# An antibody Fv against a viral peptidyl-tRNA hydrolase

Target, peptidyl-tRNA hydrolase from unclassified Klosneuvirinae (possibly one domain of it): METKKEDNIVMYIILNSDLSMTKGKCVSQACHVVQLITEKILRSGYESDHIPEEYIIYKKWSLCPTKIVLKATTEQLIRLSKMDGASEMIDDGQTQVHPDSLTCVGFAPSNKLYDIMKDFKLL

Starting Fv: VH: EVKLLESGPGLVAPSESLSITCTISGFSLTKYGVSWIRQPPGKGLEWLGVIRYDGKKFFNSLFKSRLSITRDNSKSQVFLEMDSLQTDDTAMYYCAKSGEFNLLNYWGQGTSVTVSS VL: EIVMTQSPKFMSTSIGDRVNITCKATQNVYGFVTWYQQKPGQSPQALIFLANTRVTGVPARFTGSGSGTDFTLTINNVKSEDLADYFCLQAYENTQTFGSGTKLEIK

Predicted starting complex, target first:
């Protein structure tokens, strides 16, 4: 069975490989960024006189909510964090990392990010 | 309090044009759009079109060639124009506030339009 | 265009009964279905949006369900004031489509 390109909707989550984070810290940072993405999208549905496109994509994605977790250097994450649709997690340094560390960047579900994301390695 | 009120001609001759004004209060056209719906006597609802808060417009494809929707934000008015009316365009015409998720949660009382010679 | 096939077209029921009204879309609408009630001589009023979320003030005896292409409005414990026409609407596209309607009569 062959899926259409628009059916390959993925949430990309990219963790900072330059930081010494345990598995637990990585998981918690990824969860935070997923929460930020989700809250932003769901809120957008109530700020409009229609259904925003990112809300529709989110609902389609929710049928099979694929997430891909990648890693990147701090410099790469800074560049990713400036892209449209990015949500970033900056940790205040309570555990394991320096204050104001960029630990994670995540993107709203999309079928348009593969060409950018294919060059990053899996965590 | 959100209110919408339709005002139209009542009777229109075949092949003529229809103009209906929707006057709104209780919300701003710069925040919420207005949708138009009609209901032929004894029949169901037909969605005609919408003008969104940002001025974008979408029309039912069956009526698109004959419909125009415009607005005057300063007067809190939205206008429906329909060309080339025929007897089967006889209906109650409603305007409704377009809300979140395309919800039509506030409707006018409707204005009756009869197309007859 | 997404067509909403609504059934039944007409239903006669008794006070206290449970009523199911169905709506089938010609394609997946991802839960963007709204239900409207139109009492005789009145404008339509919204009951349910997002397939299963009640509009504020709508009695709990009205429930919505379904996903994909198949959606149901259920009226539990029908009351005399539920005499109305009921319409589904696909709210998924920029252009929207009503179902043909269901006339509910109370015996």
């Amino acid at each position: 069975m062959e899926t259409k390109k628009e059916d390959n909707i993925v949430m990309y989550i990219i963790l900072n490989s330059d930081l010494s984070m345990t598995k637990g810290k990585c998981v918690s940072q990824a969860c935070h960024v997923v929460q930020l993405i989700t809250e932003k999208i769901l809120r957008s549905g109530y700020e409009s006189d229609h259904i925003p496109e990112e809300y529709i994509i989110y609902k389609k994605w929710s049928l099979c909510p694929t997430k891909i977790v990648l890693k990147a250097t701090t410099e790469q994450l800074i560049r990713l964090s400036k892209m449209d649709g990015a949500s970033e997690m900056i940790d205040d340094g309570q555990t394991q990392v320096h204050p104001d560390s960029l630990t994670c960047v995540g993107f709203a579900p999309s079928n348009k990010l593969y060409d950018i994301m294919k060059d990053f390695k899996l965590l | 309090e959100v209110k919408l009120l339709e005002s139209g001609p009542g009777l229109v001759a075949p092949s003529e044009s229809l103009s209906i004004t929707c006057t709104i209060s209780g919300f701003s056209l710069t925040k919420y759009g207005v949708s138009w719906i009609r209901q032929p006597p004894g029949k169901g609802l037909e969605w005609l079109g919408v003008i969104r808060y940002d001025g974008k417009k979408f029309f039912n494809s069956l009526f698109k060639s004959r419909l125009s929707i415009t607005r005057d934000n300063s007067k809190s008015q939205v206008f429906l124009e329909m060309d080339s009316l025929q007897t089967d365009d006889t209906a109650m015409y409603y305007c409704a506030k377009s809300g979140e998720f395309n919800l039509l949660n506030y409707w006018g009382q409707g204005t009756s339009v009869t197309v007859s010679s | 265009e997404i067509v909403m096939t609504q059934s039944p077209k007409f239903m006669s029921t008794s006070i206290g009964d449970r009523v199911n009204i169905t709506c089938k879309a010609t394609q997946n609408v991802y839960g963007f279905v709204t239900w409207y009630q139109q009492k005789p001589g009145q404008s339509p009023q919204a009951l349910i949006f997002l397939a299963n979320t009640r509009v504020t003030g709508v009695p709990a005896r009205f429930t919505g369900s379904g996903s994909g292409t198949d959606f149901t409005l259920t009226i539990n414990n029908v009351k005399s004031e539920d005499l109305a026409d009921y319409f589904c609407l696909q709210a998924y596209e920029n252009t929207q489509t009503f179902g043909s309607g269901t006339k509910l009569e109370i015996k």

The site is a loop, Ser48 to Ile51, between a helical stretch carrying Gly45 and Tyr46 and another carrying Tyr55, Ile56, Lys59, Lys60 and Leu63. At the start, the heavy chain covers the loop and the first stretch, while the light chain lies along the second. Antibody residues are labelled heavy-chain or light-chain and numbered sequentially along each chain; unlabelled residues are the target's.

Every structure here, and every gain, loss or tie, is a computational estimate rather than a measurement. Each mutant is built on and compared with the reference, the best design up to that point.

## The light chain along the Tyr55 helix

Predicted binding strength for the light-chain F32I mutant is higher than for the starting reference. The phenylalanine spans Ile51, Tyr55, Ile56 and Lys59, whereas isoleucine keeps only Ile51 and Tyr55. Light-chain Tyr92 lets go of Lys60, but light-chain Tyr30 gains Lys59, light-chain Phe49 gains Tyr46 and heavy-chain Asn102 gains Ile51. The smaller hydrophobe may let its neighbours settle closer. This mutant becomes the reference.

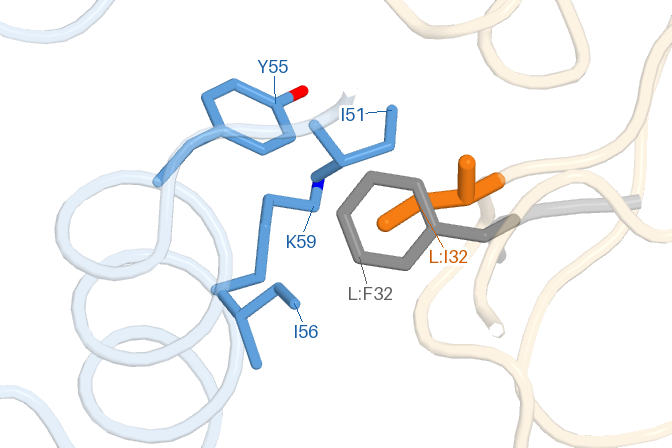
Light-chain F32I beside Ile51, Tyr55, Ile56 and Lys59, with the old side chain gray, the new one orange and target residues blue. Only one of the repeated predictions is pictured each time, with dashes for its possible hydrogen bonds; the text goes by what most predictions agree on, which may be fewer bonds.

## The Asp49 loop and its flanks

With heavy-chain Y32N/R52M and light-chain F49Y, modelled engagement of the target wanes sharply. In the reference, heavy-chain Tyr32 touches Asp49, heavy-chain Arg52 lies against Asp49 and His50, and light-chain Phe49 meets Tyr46. The mutant cannot be placed reliably, so the loss cannot be traced to any one swap.

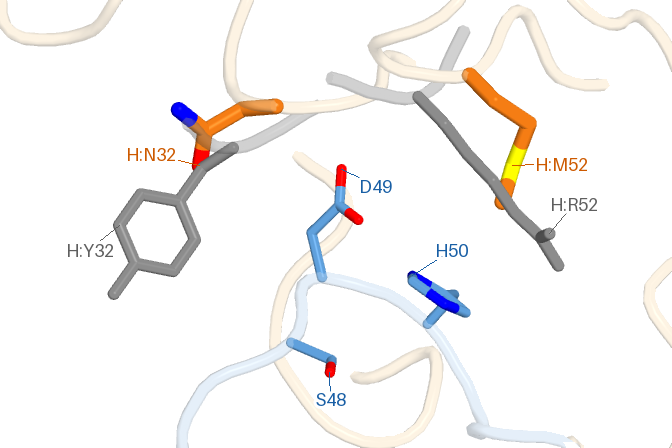
Heavy-chain R52M and Y32N near Ser48, Asp49 and His50.

For heavy-chain N102G with light-chain Y30D/T53I, predicted binding goes far down. Heavy-chain Asn102 had contacted His50 and Ile51, light-chain Tyr30 had covered Lys59, Lys60 and Leu63, and light-chain Thr53 had grazed Tyr46. No dependable complex emerges. Stripping side-chain surface from two parts of the interface is a plausible cause.

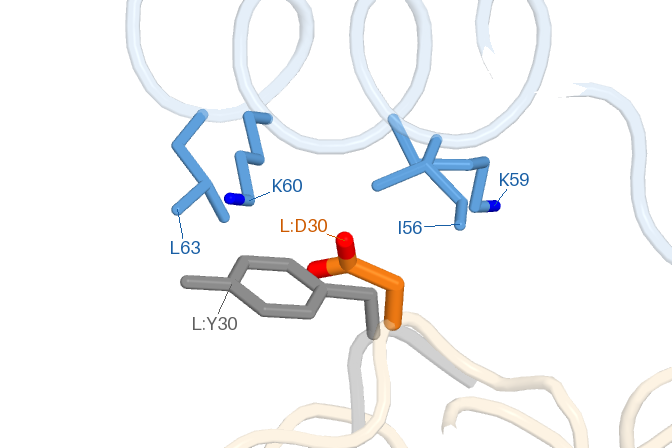
Light-chain Y30D, overlaid on the reference pose, near Ile56, Lys59, Lys60 and Leu63.

Heavy-chain G33L/G99D is predicted to make a much looser binder, with no trustworthy pose. Heavy-chain Gly33 hydrogen-bonds to Asp49 through its backbone, and heavy-chain Gly99 skims Ser48, Asp49 and His50. Leucine could crowd the loop and aspartate could repel Asp49, but the pair does not separate these effects.

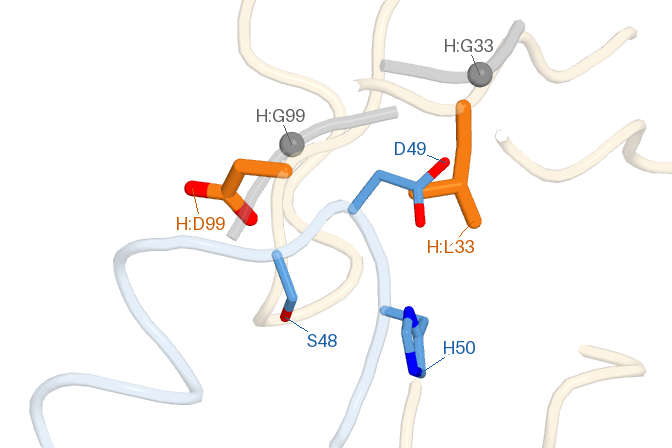
Heavy-chain G99D and G33L, overlaid on the reference pose, beside Ser48, Asp49 and His50.

According to the structural model, heavy-chain S98I decreases binding. Serine only brushes Asp49, while isoleucine presses against it. Heavy-chain Tyr32 loses Asp49, heavy-chain Glu100 loses its backbone hydrogen bond to Ser48, and heavy-chain Phe101 switches its backbone bond from His50 to Gly45. A bulky hydrocarbon next to a carboxylate probably unsettles CDR-H3.

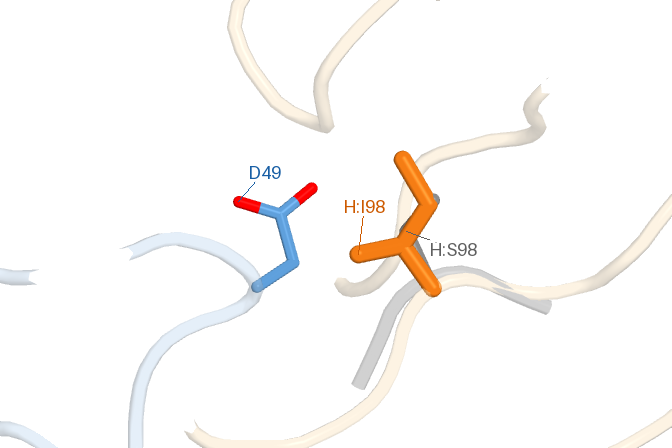
Heavy-chain S98I next to Asp49.

Computed binding strength for heavy-chain R52F is about level with the reference, which stays in place. Phenylalanine lies against Asp49 and His50 just as arginine does. Positive charge therefore seems dispensable here, perhaps because a ring can substitute for the flat guanidinium group.

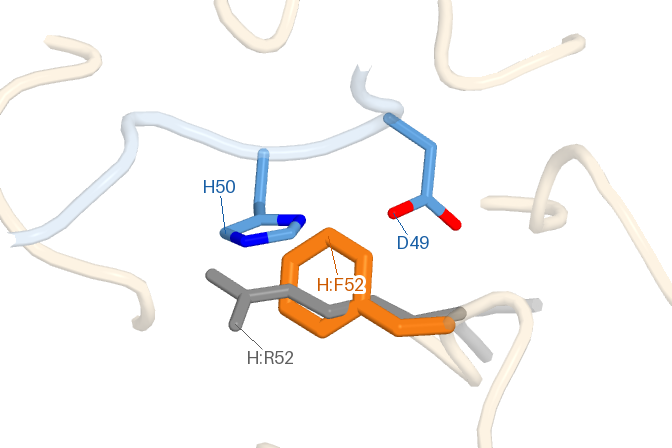
Heavy-chain R52F beside Asp49 and His50.

## The lysine patch and the acidic edge

Predicted engagement by the light-chain Y30R mutant falls steeply, and its position on the target becomes uncertain. Tyrosine had rested across Lys59, Lys60 and Leu63. Its ring suits leucine and the hydrocarbon stems of the lysines, whereas arginine presumably brings like charges together.

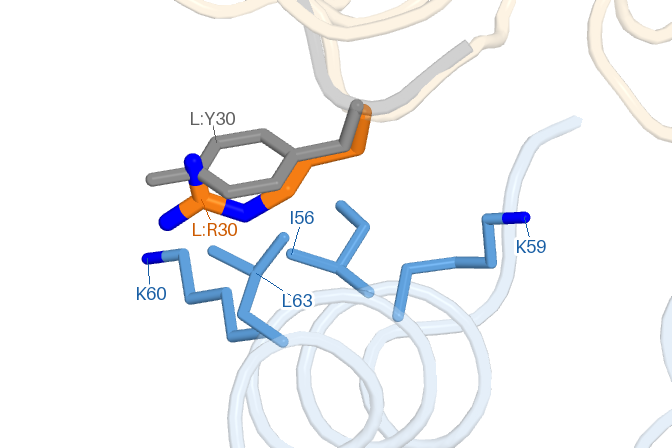
Light-chain Y30R, overlaid on the reference pose, near Ile56, Lys59, Lys60 and Leu63.

With heavy-chain Y53K/S98T, modelled binding goes up. The lysine keeps the tyrosine's contact and backbone hydrogen bond with Asp49, and threonine, like serine, only grazes that residue. Heavy-chain Tyr32 loses Asp49 and heavy-chain Asn102 loses Ile51, so added contact does not explain the gain. A positive charge near Glu47 and Asp49 may help, though neither swap is tested alone. Both enter the reference.

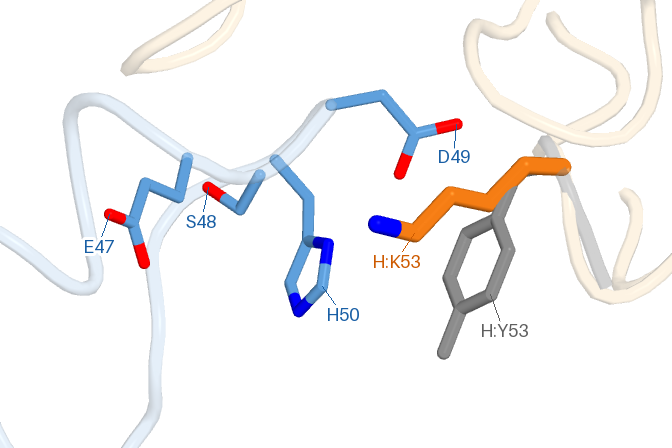
Heavy-chain Y53K near Glu47, Ser48, Asp49 and His50.

Light-chain Y30D/A91I likely makes the Fv a far looser binder. Aspartate retains Lys60 but gives up the tyrosine's reach to Lys59 and Leu63, while isoleucine firms up alanine's marginal contact with Ile51. Heavy-chain Asn102 regains Ile51, but heavy-chain Glu100 loses its bond to Ser48, and heavy-chain Phe101 leaves Leu42 and trades its His50 bond for Gly45. Opposite charge apparently cannot rescue this pair, although the added bulk may share the blame.

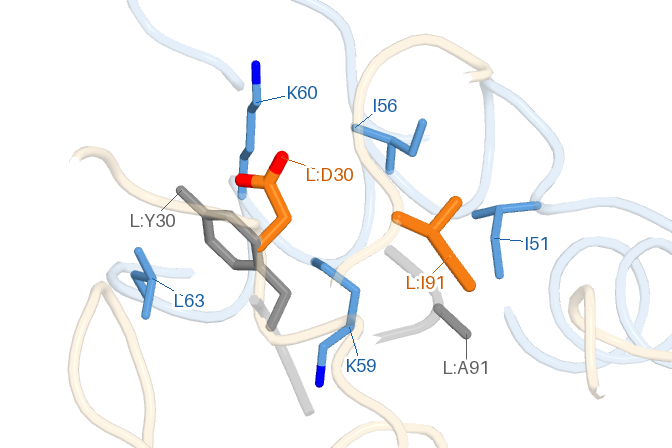
Light-chain Y30D and A91I with Ile51, Ile56, Lys59, Lys60 and Leu63.

## CDR-H3 and its neighbours

In the model, heavy-chain G99A/N102S with light-chain T95S increases binding. Alanine skims the loop as glycine did, and heavy-chain Ser102 touches Ile51 as well as the asparagine's partner, His50. Light-chain position 95 has no consistent target contact either way. Light-chain Tyr92 recovers its hydrogen bond and packing with Lys60, and heavy-chain Phe101 moves its backbone bond from His50 to Gly45. That move also occurs in weaker mutants, so it is unlikely to explain the gain by itself. All three swaps join the reference.

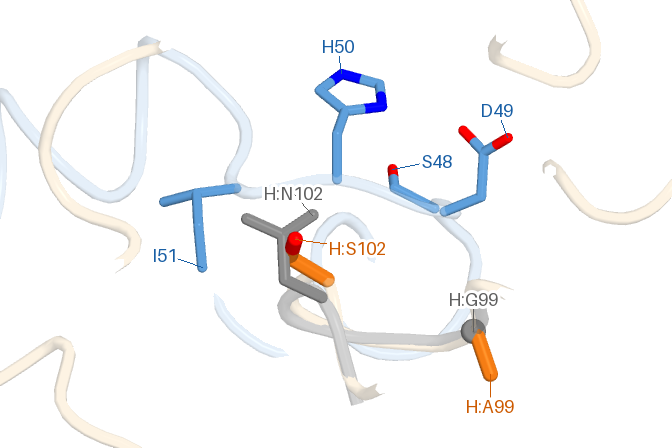
Heavy-chain N102S and G99A beside Ser48, Asp49, His50 and Ile51.

Binding strength for heavy-chain A99T/E100F/S102D is predicted to be roughly level with the reference. Threonine still only skims the loop, and phenylalanine preserves glutamate's Tyr46 contact and backbone bond to Ser48. Aspartate keeps His50 and Ile51 and adds a hydrogen bond to the Ile51 backbone, while heavy-chain Phe101 regains its His50 bond. The extra bonds bring no clear benefit, perhaps because burying a charge has a cost, and the reference stands.

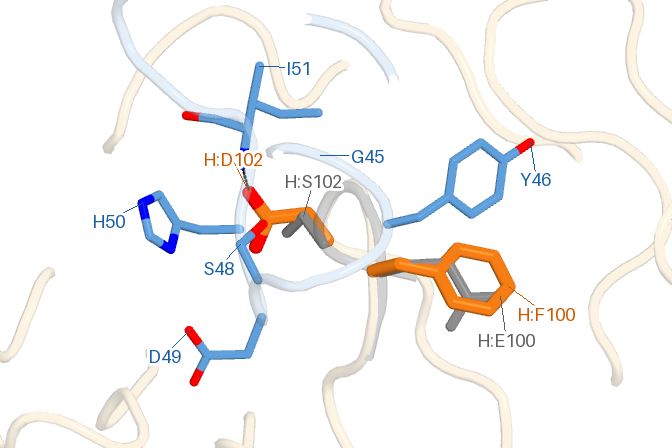
Heavy-chain E100F and S102D with Gly45, Tyr46 and the Ser48 to Ile51 loop.

Computed engagement by the light-chain L50Y mutant drops heavily. Tyrosine keeps leucine's contact with Tyr55 and adds a hydrogen bond to Lys59. However, light-chain Ile32 loses Tyr55, heavy-chain Ser102 loses Ile51 and heavy-chain Phe101 loses its Gly45 bond. The larger ring seems to wedge the surfaces apart.

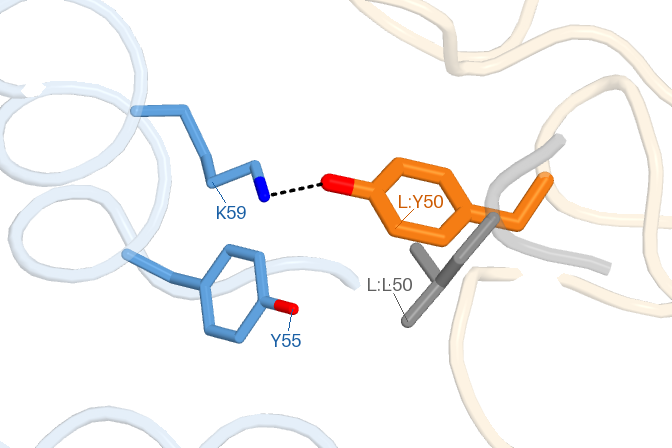
Light-chain L50Y beside Tyr55 and Lys59.

For heavy-chain R52D/E100D/S102A, predicted binding goes down by a wide margin. Heavy-chain Asp52 replaces arginine's packing against Asp49 and His50 with a negative charge close to Asp49, and alanine only brushes the loop that serine contacted. Heavy-chain Asp100 keeps Tyr46 and Ser48 and bonds to the Glu47 backbone, a partner that heavy-chain Lys53 loses. Heavy-chain Thr98 moves against Asp49. Repulsion is the likeliest problem, though it is not isolated.

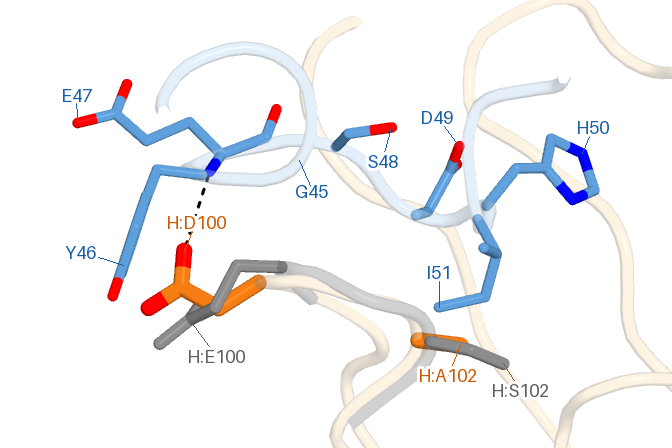
Heavy-chain E100D and S102A with Gly45, Tyr46, Glu47 and the Ser48 to Ile51 loop.

## The hydrophobic centre and the adjoining loop

Heavy-chain F101V with light-chain Y30M is expected to give a much looser binder, and the model finds no convincing placement. Heavy-chain Phe101 had nestled among Gly45, Tyr46, Ile51 and Tyr55, with light-chain Tyr30 covering Lys59, Lys60 and Leu63. Both replacements are hydrophobic, which suggests that size or ring shape matters at one or both positions.

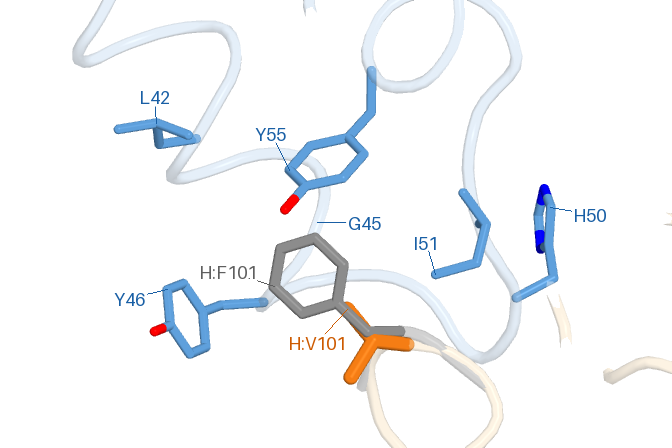
Heavy-chain F101V among Leu42, Gly45, Tyr46, His50, Ile51 and Tyr55.

According to the model, heavy-chain G33Y greatly decreases binding and leaves the pose unresolved. Glycine's backbone hydrogen bond to Asp49 requires a close approach, which a large side chain probably blocks. This single swap agrees with the earlier leucine-containing mutant.

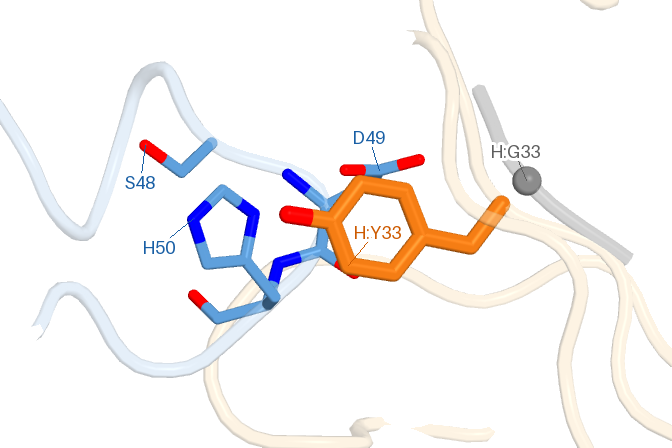
Heavy-chain G33Y, overlaid on the reference pose, beside Ser48, Asp49 and His50.

Predicted binding strength for heavy-chain R52K/F101L is far below the reference, with no reliable complex. Lysine keeps arginine's charge but lacks its flat face for Asp49 and His50. Leucine may underfill phenylalanine's place among Gly45, Tyr46, Ile51 and Tyr55. Either could be responsible.

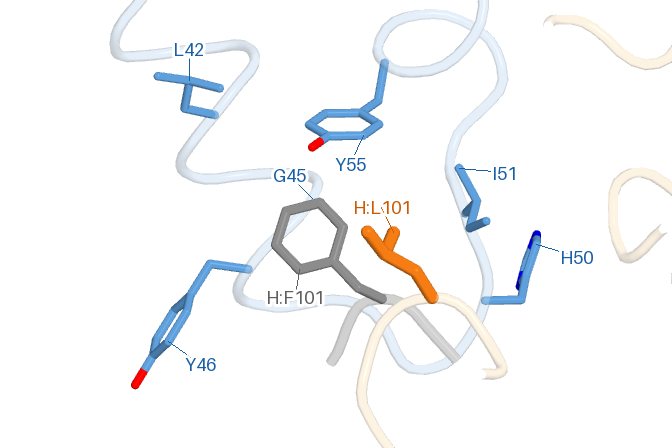
Heavy-chain F101L among Leu42, Gly45, Tyr46, His50, Ile51 and Tyr55.

## The resulting complex

The best design carries heavy-chain Y53K/S98T/G99A/N102S and light-chain F32I/T95S. It is predicted to bind far better than the start, and its interface is modelled with confidence.

Final Fv: VH: EVKLLESGPGLVAPSESLSITCTISGFSLTKYGVSWIRQPPGKGLEWLGVIRKDGKKFFNSLFKSRLSITRDNSKSQVFLEMDSLQTDDTAMYYCAKTAEFSLLNYWGQGTSVTVSS VL: EIVMTQSPKFMSTSIGDRVNITCKATQNVYGIVTWYQQKPGQSPQALIFLANTRVTGVPARFTGSGSGTDFTLTINNVKSEDLADYFCLQAYENSQTFGSGTKLEIK

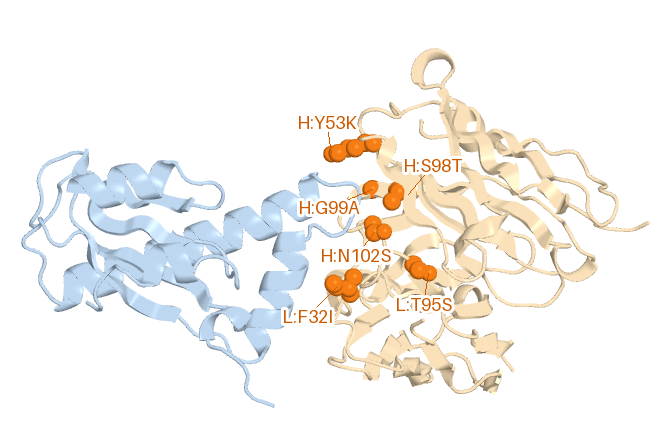
The whole final complex, with the target pale blue, the binder pale orange and side chains that differ from the start shown as orange spheres.

## What the target wants

Around Asp49, the predictions favor glycine at heavy-chain 33 and a broad, flat side chain, arginine or phenylalanine, at heavy-chain 52. They also favor heavy-chain Lys53, which bonds to Asp49 and the Glu47 backbone, paired with a small polar residue at heavy-chain 98.

In the centre they favor keeping heavy-chain Phe101, although its replacements are only tested alongside other swaps. Compact residues suit heavy-chain 99, and small polar ones suit heavy-chain 102. Heavy-chain 100 can be glutamate or phenylalanine, either of which meets Tyr46 and keeps the backbone bond to Ser48.

On the light chain, the models prefer the moderate hydrophobes Ile32 and Leu50 against Tyr55 and retain Phe49 against Tyr46. They keep light-chain Tyr30 across Lys59, Lys60 and Leu63, with light-chain Tyr92 bonded to Lys60.

The predictions argue against bulk at heavy-chain 33 or 98 and light-chain 50, against charged replacements for light-chain Tyr30 and, less directly, against acids at heavy-chain 52 or 99 beside Asp49. A new hydrogen bond does not appear worth having if it costs the surrounding packing.